Engineer: The surface to cover is a patch of helices on PatD, the heterocyst frequency control protein from Cyanobacteriota. The binder is a nanobody, and its residues are numbered straight along the chain.

Target sequence: MLPLSYRERYQVFLETLKQLQEHLHTDFNPKQLKAIFSQLQAQFQEEIMSLTGEELTGETRSRWQSSQTEVHRMMRLLQNDMMFLQTSRSSQTSQQRLTTVRDRVGKLIDFADAFTKE

Starting nanobody: QVQLQESGGGLVQAGGSLRLSCAKSGRTYSVLVMGWFRQAPGKEREFVAAIRLVLGTTNYADSVKGRFTILRDKGMNTAYLQMNSLEPEDTAVYYCAAALRRRFSEENVRFWGQGTQVTVSS

Backbone model:
Amino acid sequence: MLPLSYRERYQVFLETLKQLQEHLHTDFNPKQLKAIFSQLQAQFQEEIMSLTGEELTGETRSRWQSSQTEVHRMMRLLQNDMMFLQTSRSSQTSQQRLTTVRDRVGKLIDFADAFTKE
Amino acid sequence: QVQLQESGGGLVQAGGSLRLSCAKSGRTYSVLVMGWFRQAPGKEREFVAAIRLVLGTTNYADSVKGRFTILRDKGMNTAYLQMNSLEPEDTAVYYCAAALRRRFSEENVRFWGQGTQVTVSS
């Protein structure tokens, strides 16, 4: 079970992920999409990457570290996807990028949601 | 971890205007919604206005619609409440509020300002 401070940080992260997901499933405004993603990146850097796991022990720490590694990897991939989505010129390429971005956001939501629960 | 600095209150004649400011500092990237509540003497604190910082969408209490406008700066660190056509019934302590969740209600507010007195004389 994660400490309350960990769960609260993941809750903030989760709320922004859901806002991003909602925006991606509408006729999105590219400037607003960039702004939401910039906020998500700041939250990740300041609230999520700063978690050290020092308070965690045994299996809890191992499971958290493995999942955190995946969250880090998915955030890097999402950054690249978002950059390509914002620069795509063809509707087919844009749709493929959008599908990829939606999938990664969904997976990040699953990780963050699991960390908010006991 | 988030501090809210309020300013802009005071005394004004009925029909006049005031502009409240609320600047956030600290771990500000976690704030999703900013807004104001107010509390008149002898009454419960009530919602006034809110703005989603990234999307810019706004909500208003019915009692202030058309008279009050909530705005934010481009940096999304300061919210403003432009209060026009003020009435004596608008006299209250106005509290800036910040939420870390998309819903903006008194129970979801995480950080409160200290309050700014607004007094509207007839």
């Amino acid at each position: 079970m994660l400490p309350l401070s960990y769960r609260e940080r993941y809750q903030v992260f989760l709320e922004t992920l859901k806002q991003l997901q909602e925006h991606l499933h509408t006729d999105f405004n590219p400037k607003q999409l960039k702004a939401i993603f910039s906020q998500l990146q700041a939250q990740f850097q300041e609230e999520i990457m700063s978690l050290t796991g020092e308070e965690l022990t045994g299996e809890t720490r191992s499971r958290w570290q493995s999942s955190q590694t995946e969250v880090h990897r998915m955030m890097r991939l999402l950054q690249n996807d978002m950059m390509f989505l914002q620069t795509s010129r063809s509707s087919q390429t844009s749709q493929q990028r959008l599908t990829t971005v939606r999938d990664r956001v969904g997976k990040l939501i699953d990780f963050a949601d699991a960390f908010t629960k006991e | 971890q988030v501090q809210l600095q309020e300013s802009g209150g005071g005394l004004v004649q009925a029909g006049g205007s005031l502009r409240l400011s609320c600047a956030k500092s600290g771990r500000t990237y976690s704030v999703l919604v900013m807004g104001w509540f107010r509390q008149a003497p002898g009454k419960e604190r009530e919602f006034v206005a809110a703005i989603r910082l990234v999307l810019g969408t706004t909500n208003y209490a019915d009692s202030v619609k058309g008279r009050f406008t909530i705005l934010r700066d481009k940096g999304m660190n300061t919210a403003y409440l432009q209060m026009n056509s003020l009435e004596p019934e608008d006299t209250a302590v106005y509290y800036c509020a910040a939420a870390l969740r998309r819903r903006f209600s008194e129970e979801n507010v995480r950080f409160w300002g200290q309050g700014t007195q607004v007094t509207v004389s007839s």

What does the binder meet there?

Analyst: A largely acidic and polar face. The target offers E8, E15, E22, E46 and E47, several glutamines, and small non-polar spots at V12, A35, I36 and A42. In the starting model, arginines answer the acids: R27 in CDR1 pairs with E47, while R102 and R110 in CDR3 pair with E15 and E22, and with E8. V54 and L55 in CDR2 cover A35 and I36. Both the structures and the verdicts on binding are computed, scored from predicted models; nothing here is measured.

Engineer: Start in CDR1. With Y to S at position 29, is binding to the target tightened or loosened?

Analyst: Loosened, by the look of it, in the predictions. Y29 lies against the target's A42, Q43, E46 and E47, hydrogen-bonds to E47, and makes backbone hydrogen bonds to Q39 and Q43. With S29 the model finds no dependable placement, so there are no new contacts to read. Serine is probably too small to fill the tyrosine's place. The starting design remains the current lead.

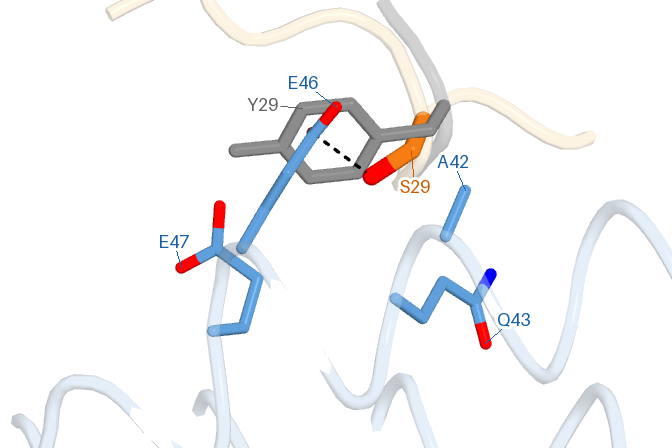
Close-up of Y to S at position 29, with the old side chain gray, the new one orange, and the target's A42, Q43, E46 and E47 blue. In every panel, a dashed line is a polar contact in that particular model; the description keeps to bonds found in a majority of the models.

Engineer: Good or bad for binding: Y to R at position 29 together with R to L at position 102, in CDR3?

Analyst: Neither good nor bad, as predicted. R29 forms a salt bridge with the target's E46 and keeps a backbone hydrogen bond to Q39, but leaves A42 and Q43. L102 gives up the salt bridges to E15 and E22 and touches only Q19. One charge pairing gained may offset those lost, though the pair can't be separated. The lead is unchanged.

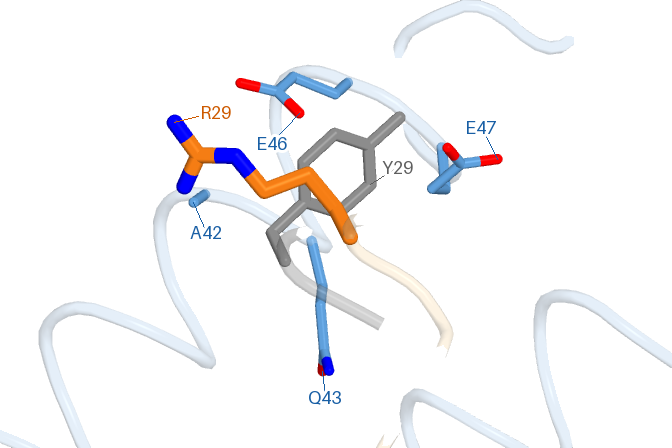
Close-up of Y to R at position 29, with the target's A42, Q43, E46 and E47.

Engineer: Will the target be bound less tightly after R to I at position 27, in CDR1, and R to V at position 110, in CDR3?

Analyst: Yes, less tightly, the model expects. R27 pairs with the target's E47, despite sitting near the like-charged R9, and R110 pairs with E8. Neither I27 nor V110 can be placed reliably. Both replacements remove a positive charge facing an acid, which probably hurts, but the shares of blame are unknown. The lead stays as it was.

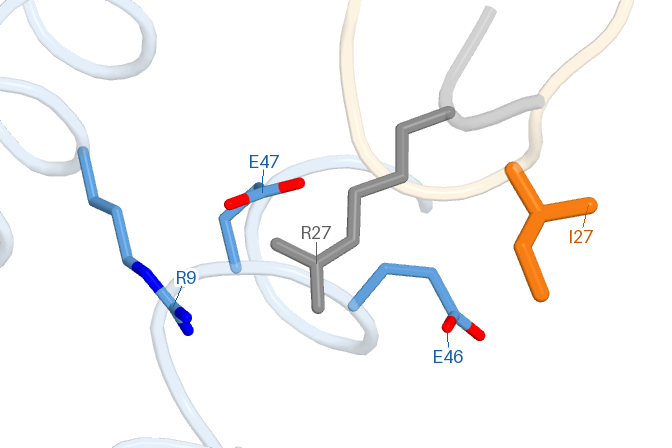
Close-up of R to I at position 27, the variant laid onto the earlier design's pose, with the target's R9, E46 and E47.

Engineer: Now CDR3. Does the L to N variant at position 100 hold on to the target more tightly?

Analyst: Seemingly yes, and by a large predicted margin. Yet L100 rests on the target's V12, and so does N100, while the neighbouring R101 loses its contact with E15. The contacts don't explain the gain. N100 is carried forward in the new current lead.

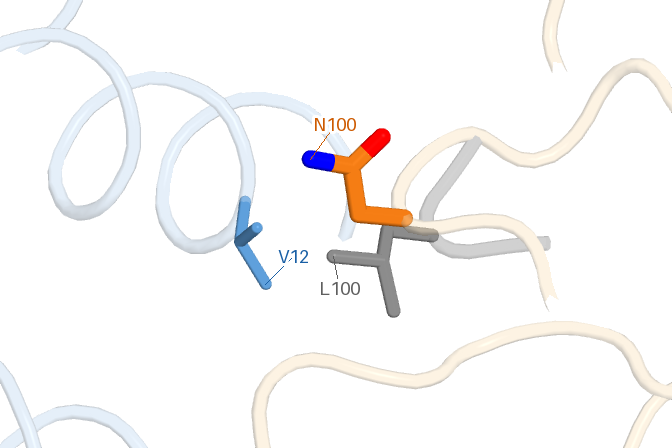
Close-up of L to N at position 100, with the target's V12.

Engineer: Next door, with R to Y at position 101, is binding to the target tightened or loosened?

Analyst: Loosened, by the look of it, and heavily in the predictions. R101 lies against the target's Q11; Y101 has no dependable placement. The bulky aromatic ring may not fit here, but that is only an inference. R101 stays in the lead.

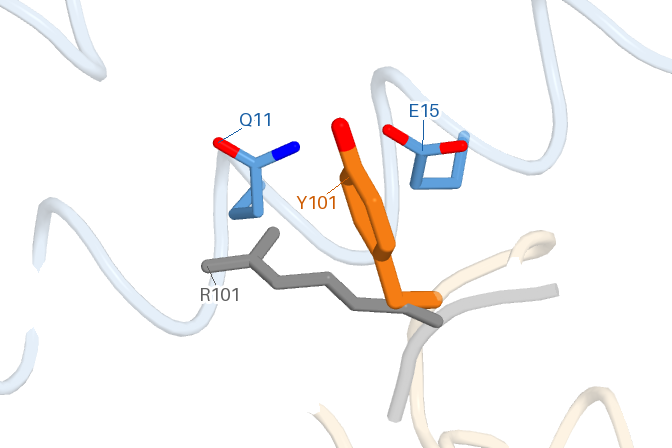
Close-up of R to Y at position 101, with the target's Q11 and E15.

Engineer: Good or bad for binding: R to N at position 27 with N to Y at position 100?

Analyst: Bad, and far worse than the lead by prediction. R27's salt bridge to the target's E47 and N100's contact with V12 both give way to an unreliable pose. N27 is uncharged, so it cannot replace that salt bridge, but Y100 may be as much to blame. Neither replacement is kept.

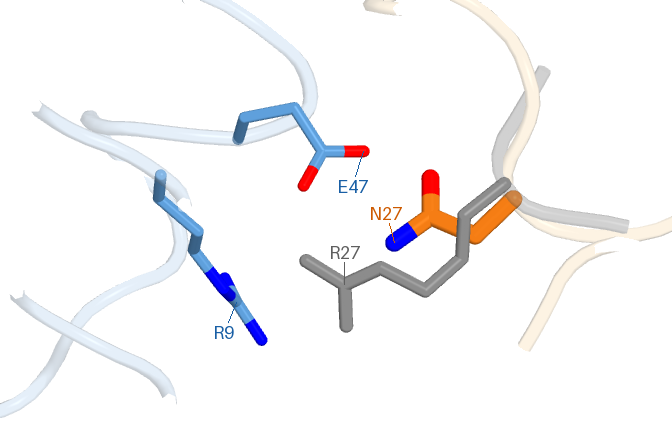
Close-up of R to N at position 27, the variant laid onto the earlier design's pose, with the target's R9 and E47.

Engineer: Will the target be bound less tightly after N to D at position 100 and R to L at position 110?

Analyst: Yes, much less tightly, according to the model. N100 touches the target's V12 and R110 pairs with E8; the variant has no trustworthy pose. D100 adds negative charge near an acidic surface and L110 removes a positive one, so both probably work against binding. Their effects can't be told apart, and the lead stands.

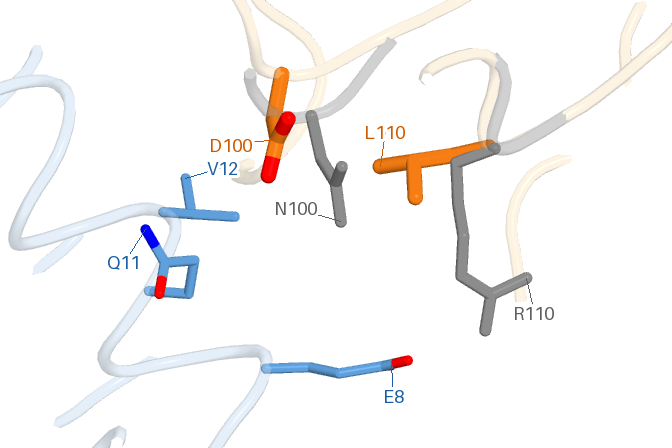
Close-up of N to D at position 100 and R to L at position 110, the variant laid onto the earlier design's pose, with the target's E8, Q11 and V12.

Engineer: Back to CDR1. Does the L to P variant at position 32 hold on to the target more tightly?

Analyst: Seemingly not; its predicted grip loosens greatly. L32 lies against the target's E15, and P32 yields no dependable pose. Proline is smaller and more rigid than leucine, which may disturb the loop. L32 stays.

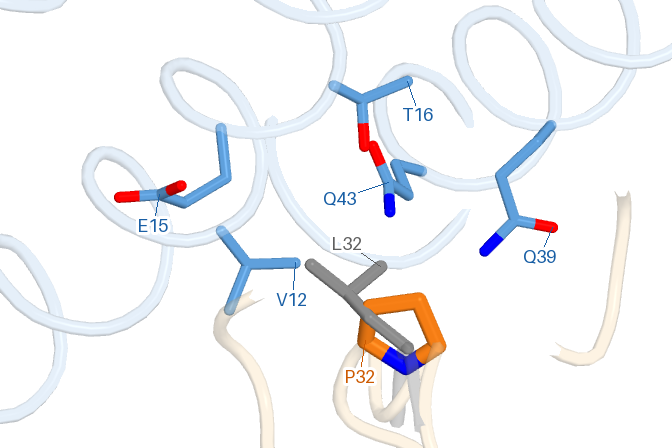
Close-up of L to P at position 32, the variant laid onto the earlier design's pose, with the target's V12, E15, T16, Q39 and Q43.

Engineer: A charged side chain, then. With L to R at position 32, is binding to the target tightened or loosened?

Analyst: Loosened, by the look of it, again by a wide predicted margin. L32's contact with the target's E15 is replaced by no reliable placement. A positive charge near an acid might sound helpful, but the site seems to want leucine's non-polar character more. The lead keeps L32.

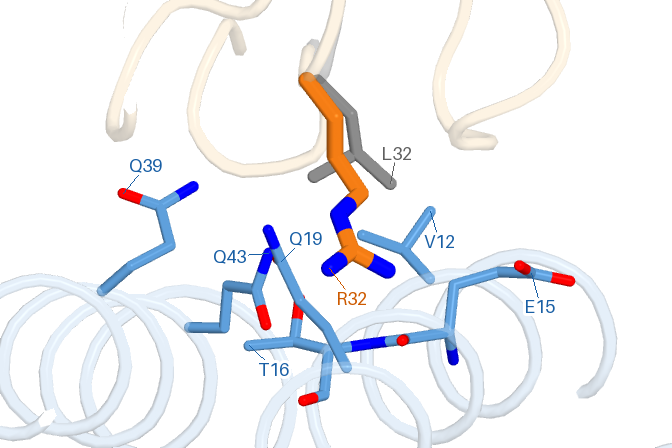
Close-up of L to R at position 32, the variant laid onto the earlier design's pose, with the target's V12, E15, T16, Q19, Q39 and Q43.

Engineer: Good or bad for binding: R to K at position 27, which keeps the charge?

Analyst: Bad, in the model's ranking. R27's salt bridge to the target's E47 shrinks to a marginal contact. Elsewhere, R110 loses its salt bridge to E8, while L55 gains a backbone hydrogen bond to Q32. Positive charge alone seems insufficient; arginine's larger head group may matter. R27 stays.

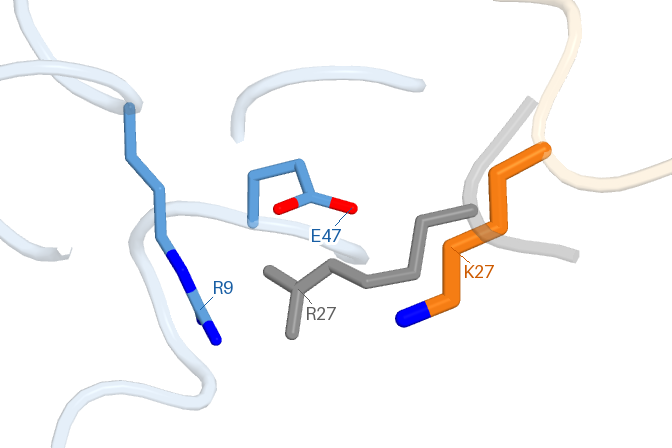
Close-up of R to K at position 27, with the target's R9 and E47.

Engineer: Will the target be bound less tightly after S to L at position 30, also in CDR1?

Analyst: No, more tightly, by prediction. S30 hardly reaches the target's V12, whereas L30 lies against both V12 and E47, and R101 regains its contact with E15. The larger non-polar side chain probably covers V12 better. L30 joins N100 in the new current lead.

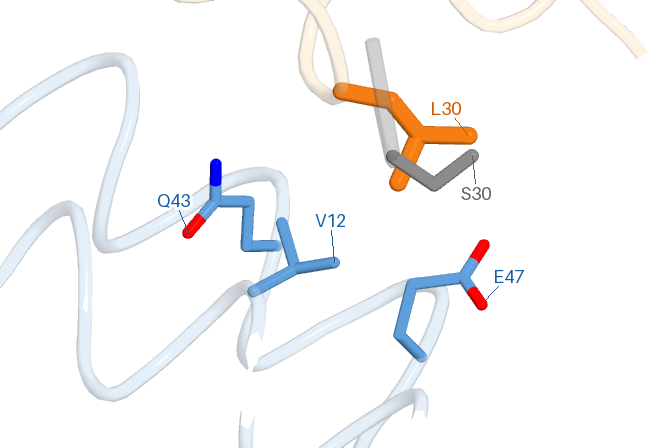
Close-up of S to L at position 30, with the target's V12, Q43 and E47.

Engineer: Does the R to Y variant at position 27 hold on to the target more tightly?

Analyst: Seemingly not; its grip loosens severely in the predictions. R27's salt bridge to the target's E47 becomes a faint contact, R101 leaves E15, and R102 leaves Q19. Tyrosine carries no positive charge to answer E47, the likeliest reason. The lead retains R27.

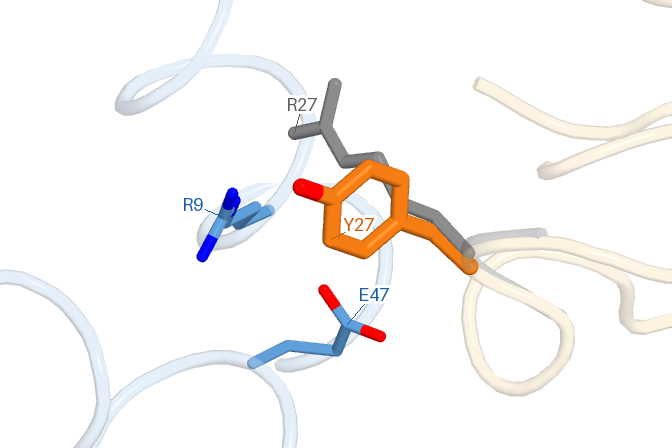
Close-up of R to Y at position 27, the old binder laid onto the new pose, with the target's R9 and E47.

Engineer: With R to G at position 101, is binding to the target tightened or loosened?

Analyst: Seemingly neither, as modelled. R101 lies against the target's Q11 and E15, and G101 keeps only a trace of contact with E15. Losing the side chain costs little, so the trouble with Y101 was probably the tyrosine itself rather than the missing arginine. R101 remains in the lead.

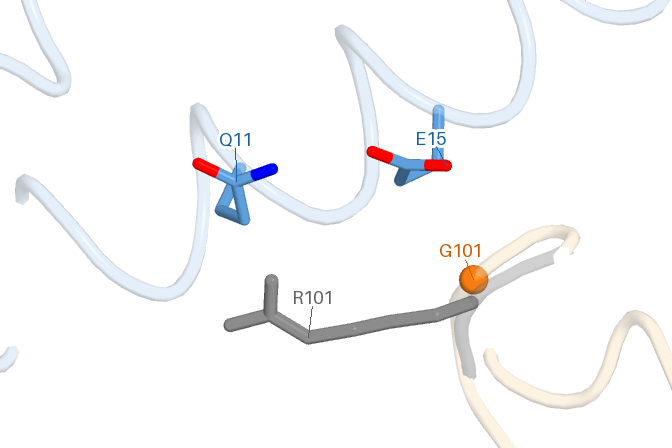
Close-up of R to G at position 101, with the target's Q11 and E15.

Engineer: Good or bad for binding: Y to L at position 29?

Analyst: Good, the predictions say. Y29's hydrogen bonds to the target's Q39, Q43 and E47 disappear, and N100 loses V12, yet L29 still lies against A42, Q43 and E46. Leucine's non-polar side chain may suit A42, but the contact list alone, being shorter, doesn't account for the gain. L29 joins L30 and N100 in the new current lead.

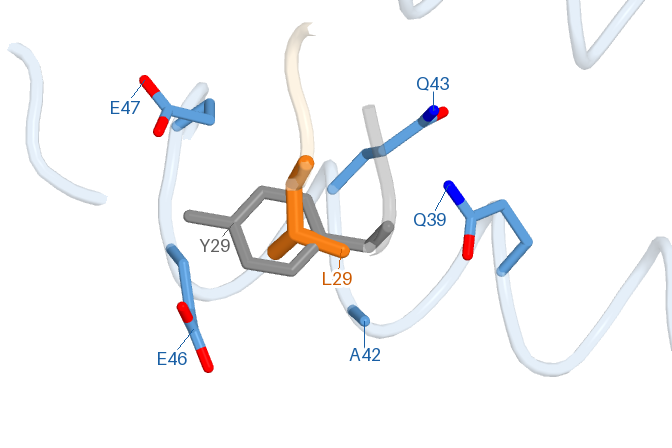
Close-up of Y to L at position 29, with the target's Q39, A42, Q43, E46 and E47.

Engineer: Will the target be bound less tightly after R to Q at position 52, in CDR2, and N to L at position 100?

Analyst: No, more tightly, in the model's estimate. R52 has no steady contact with the target, and Q52 only grazes Q19. N100 has slight contacts, whereas L100 settles against E8 and V12; L29 also gains a backbone hydrogen bond to Q43. Leucine's non-polar match to V12 may help, but the two replacements aren't separated. Both enter the new current lead.

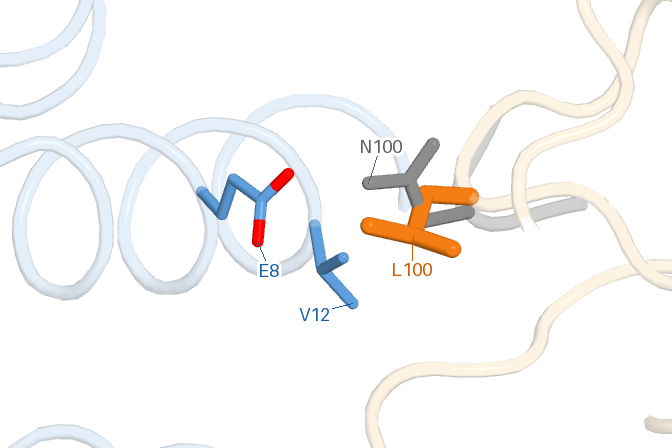
Close-up of N to L at position 100, with the target's E8 and V12.

Engineer: Does the variant with R to D at position 27 and V to A at position 54, in CDR2, hold on to the target more tightly?

Analyst: Seemingly not; its predicted grip loosens by a large margin. R27's salt bridge to the target's E47 becomes a clash of like charges with D27. A54 keeps Q39 but loses V54's contacts with A35 and I36. L29 loses Q43, although R101 gains a salt bridge to E15. Repulsion and lost non-polar bulk probably both count, in unknown proportion. The lead is unchanged.

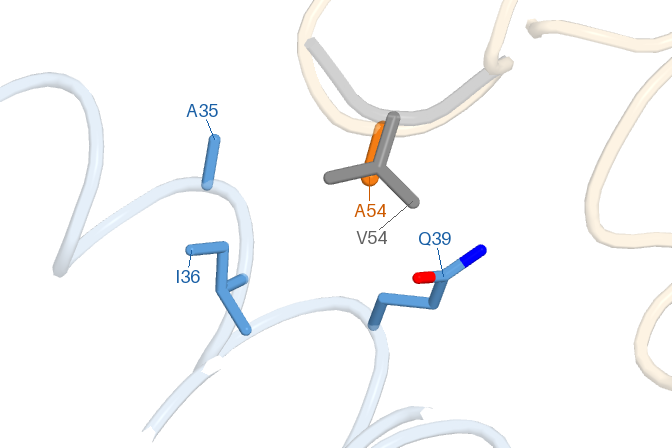
Close-up of V to A at position 54, with the target's A35, I36 and Q39.

Engineer: Which design comes out best overall?

Analyst: The lead with L29, L30 and Q52, predicted to bind far better than the start. Position 100 is back to its original leucine.

Final nanobody: QVQLQESGGGLVQAGGSLRLSCAKSGRTLLVLVMGWFRQAPGKEREFVAAIQLVLGTTNYADSVKGRFTILRDKGMNTAYLQMNSLEPEDTAVYYCAAALRRRFSEENVRFWGQGTQVTVSS

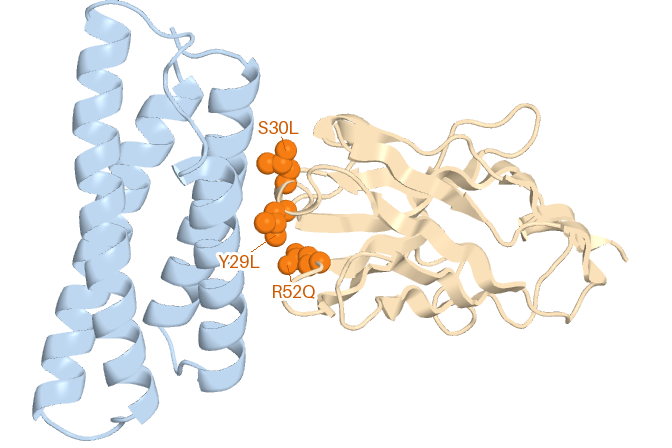
The whole final complex, target pale blue and binder pale orange, with the side chains that differ from the start as orange spheres.

Engineer: What does this target want from a binder?

Analyst: The predictions favor arginine at position 27, facing the target's E47. Lysine and tyrosine each fare worse there on their own, and isoleucine, asparagine and aspartate fare worse in company. They favor leucine at 29, 30 and 32, around A42, V12 and E15; avoid serine at 29, and proline or arginine at 32.

In CDR2, V54 and L55 cover A35 and I36. Keeping V54's bulk looks sensible, though alanine was tried only beside D27, and L55 was never varied. In CDR3, R110 faces E8 and is worth keeping, but its losses always came with another replacement. R102 faces E15 and E22, yet its loss was tolerated alongside R29. Position 101 accepts glycine but not tyrosine.

Position 100 is the puzzle: asparagine helped early, then leucine helped later alongside Q52, so the best choice may depend on its surroundings. Tyrosine and aspartate there look risky, though neither was tested alone. Broadly, the models favor positive charge opposite the acids, leucine or valine over the small non-polar spots, and no added negative charge.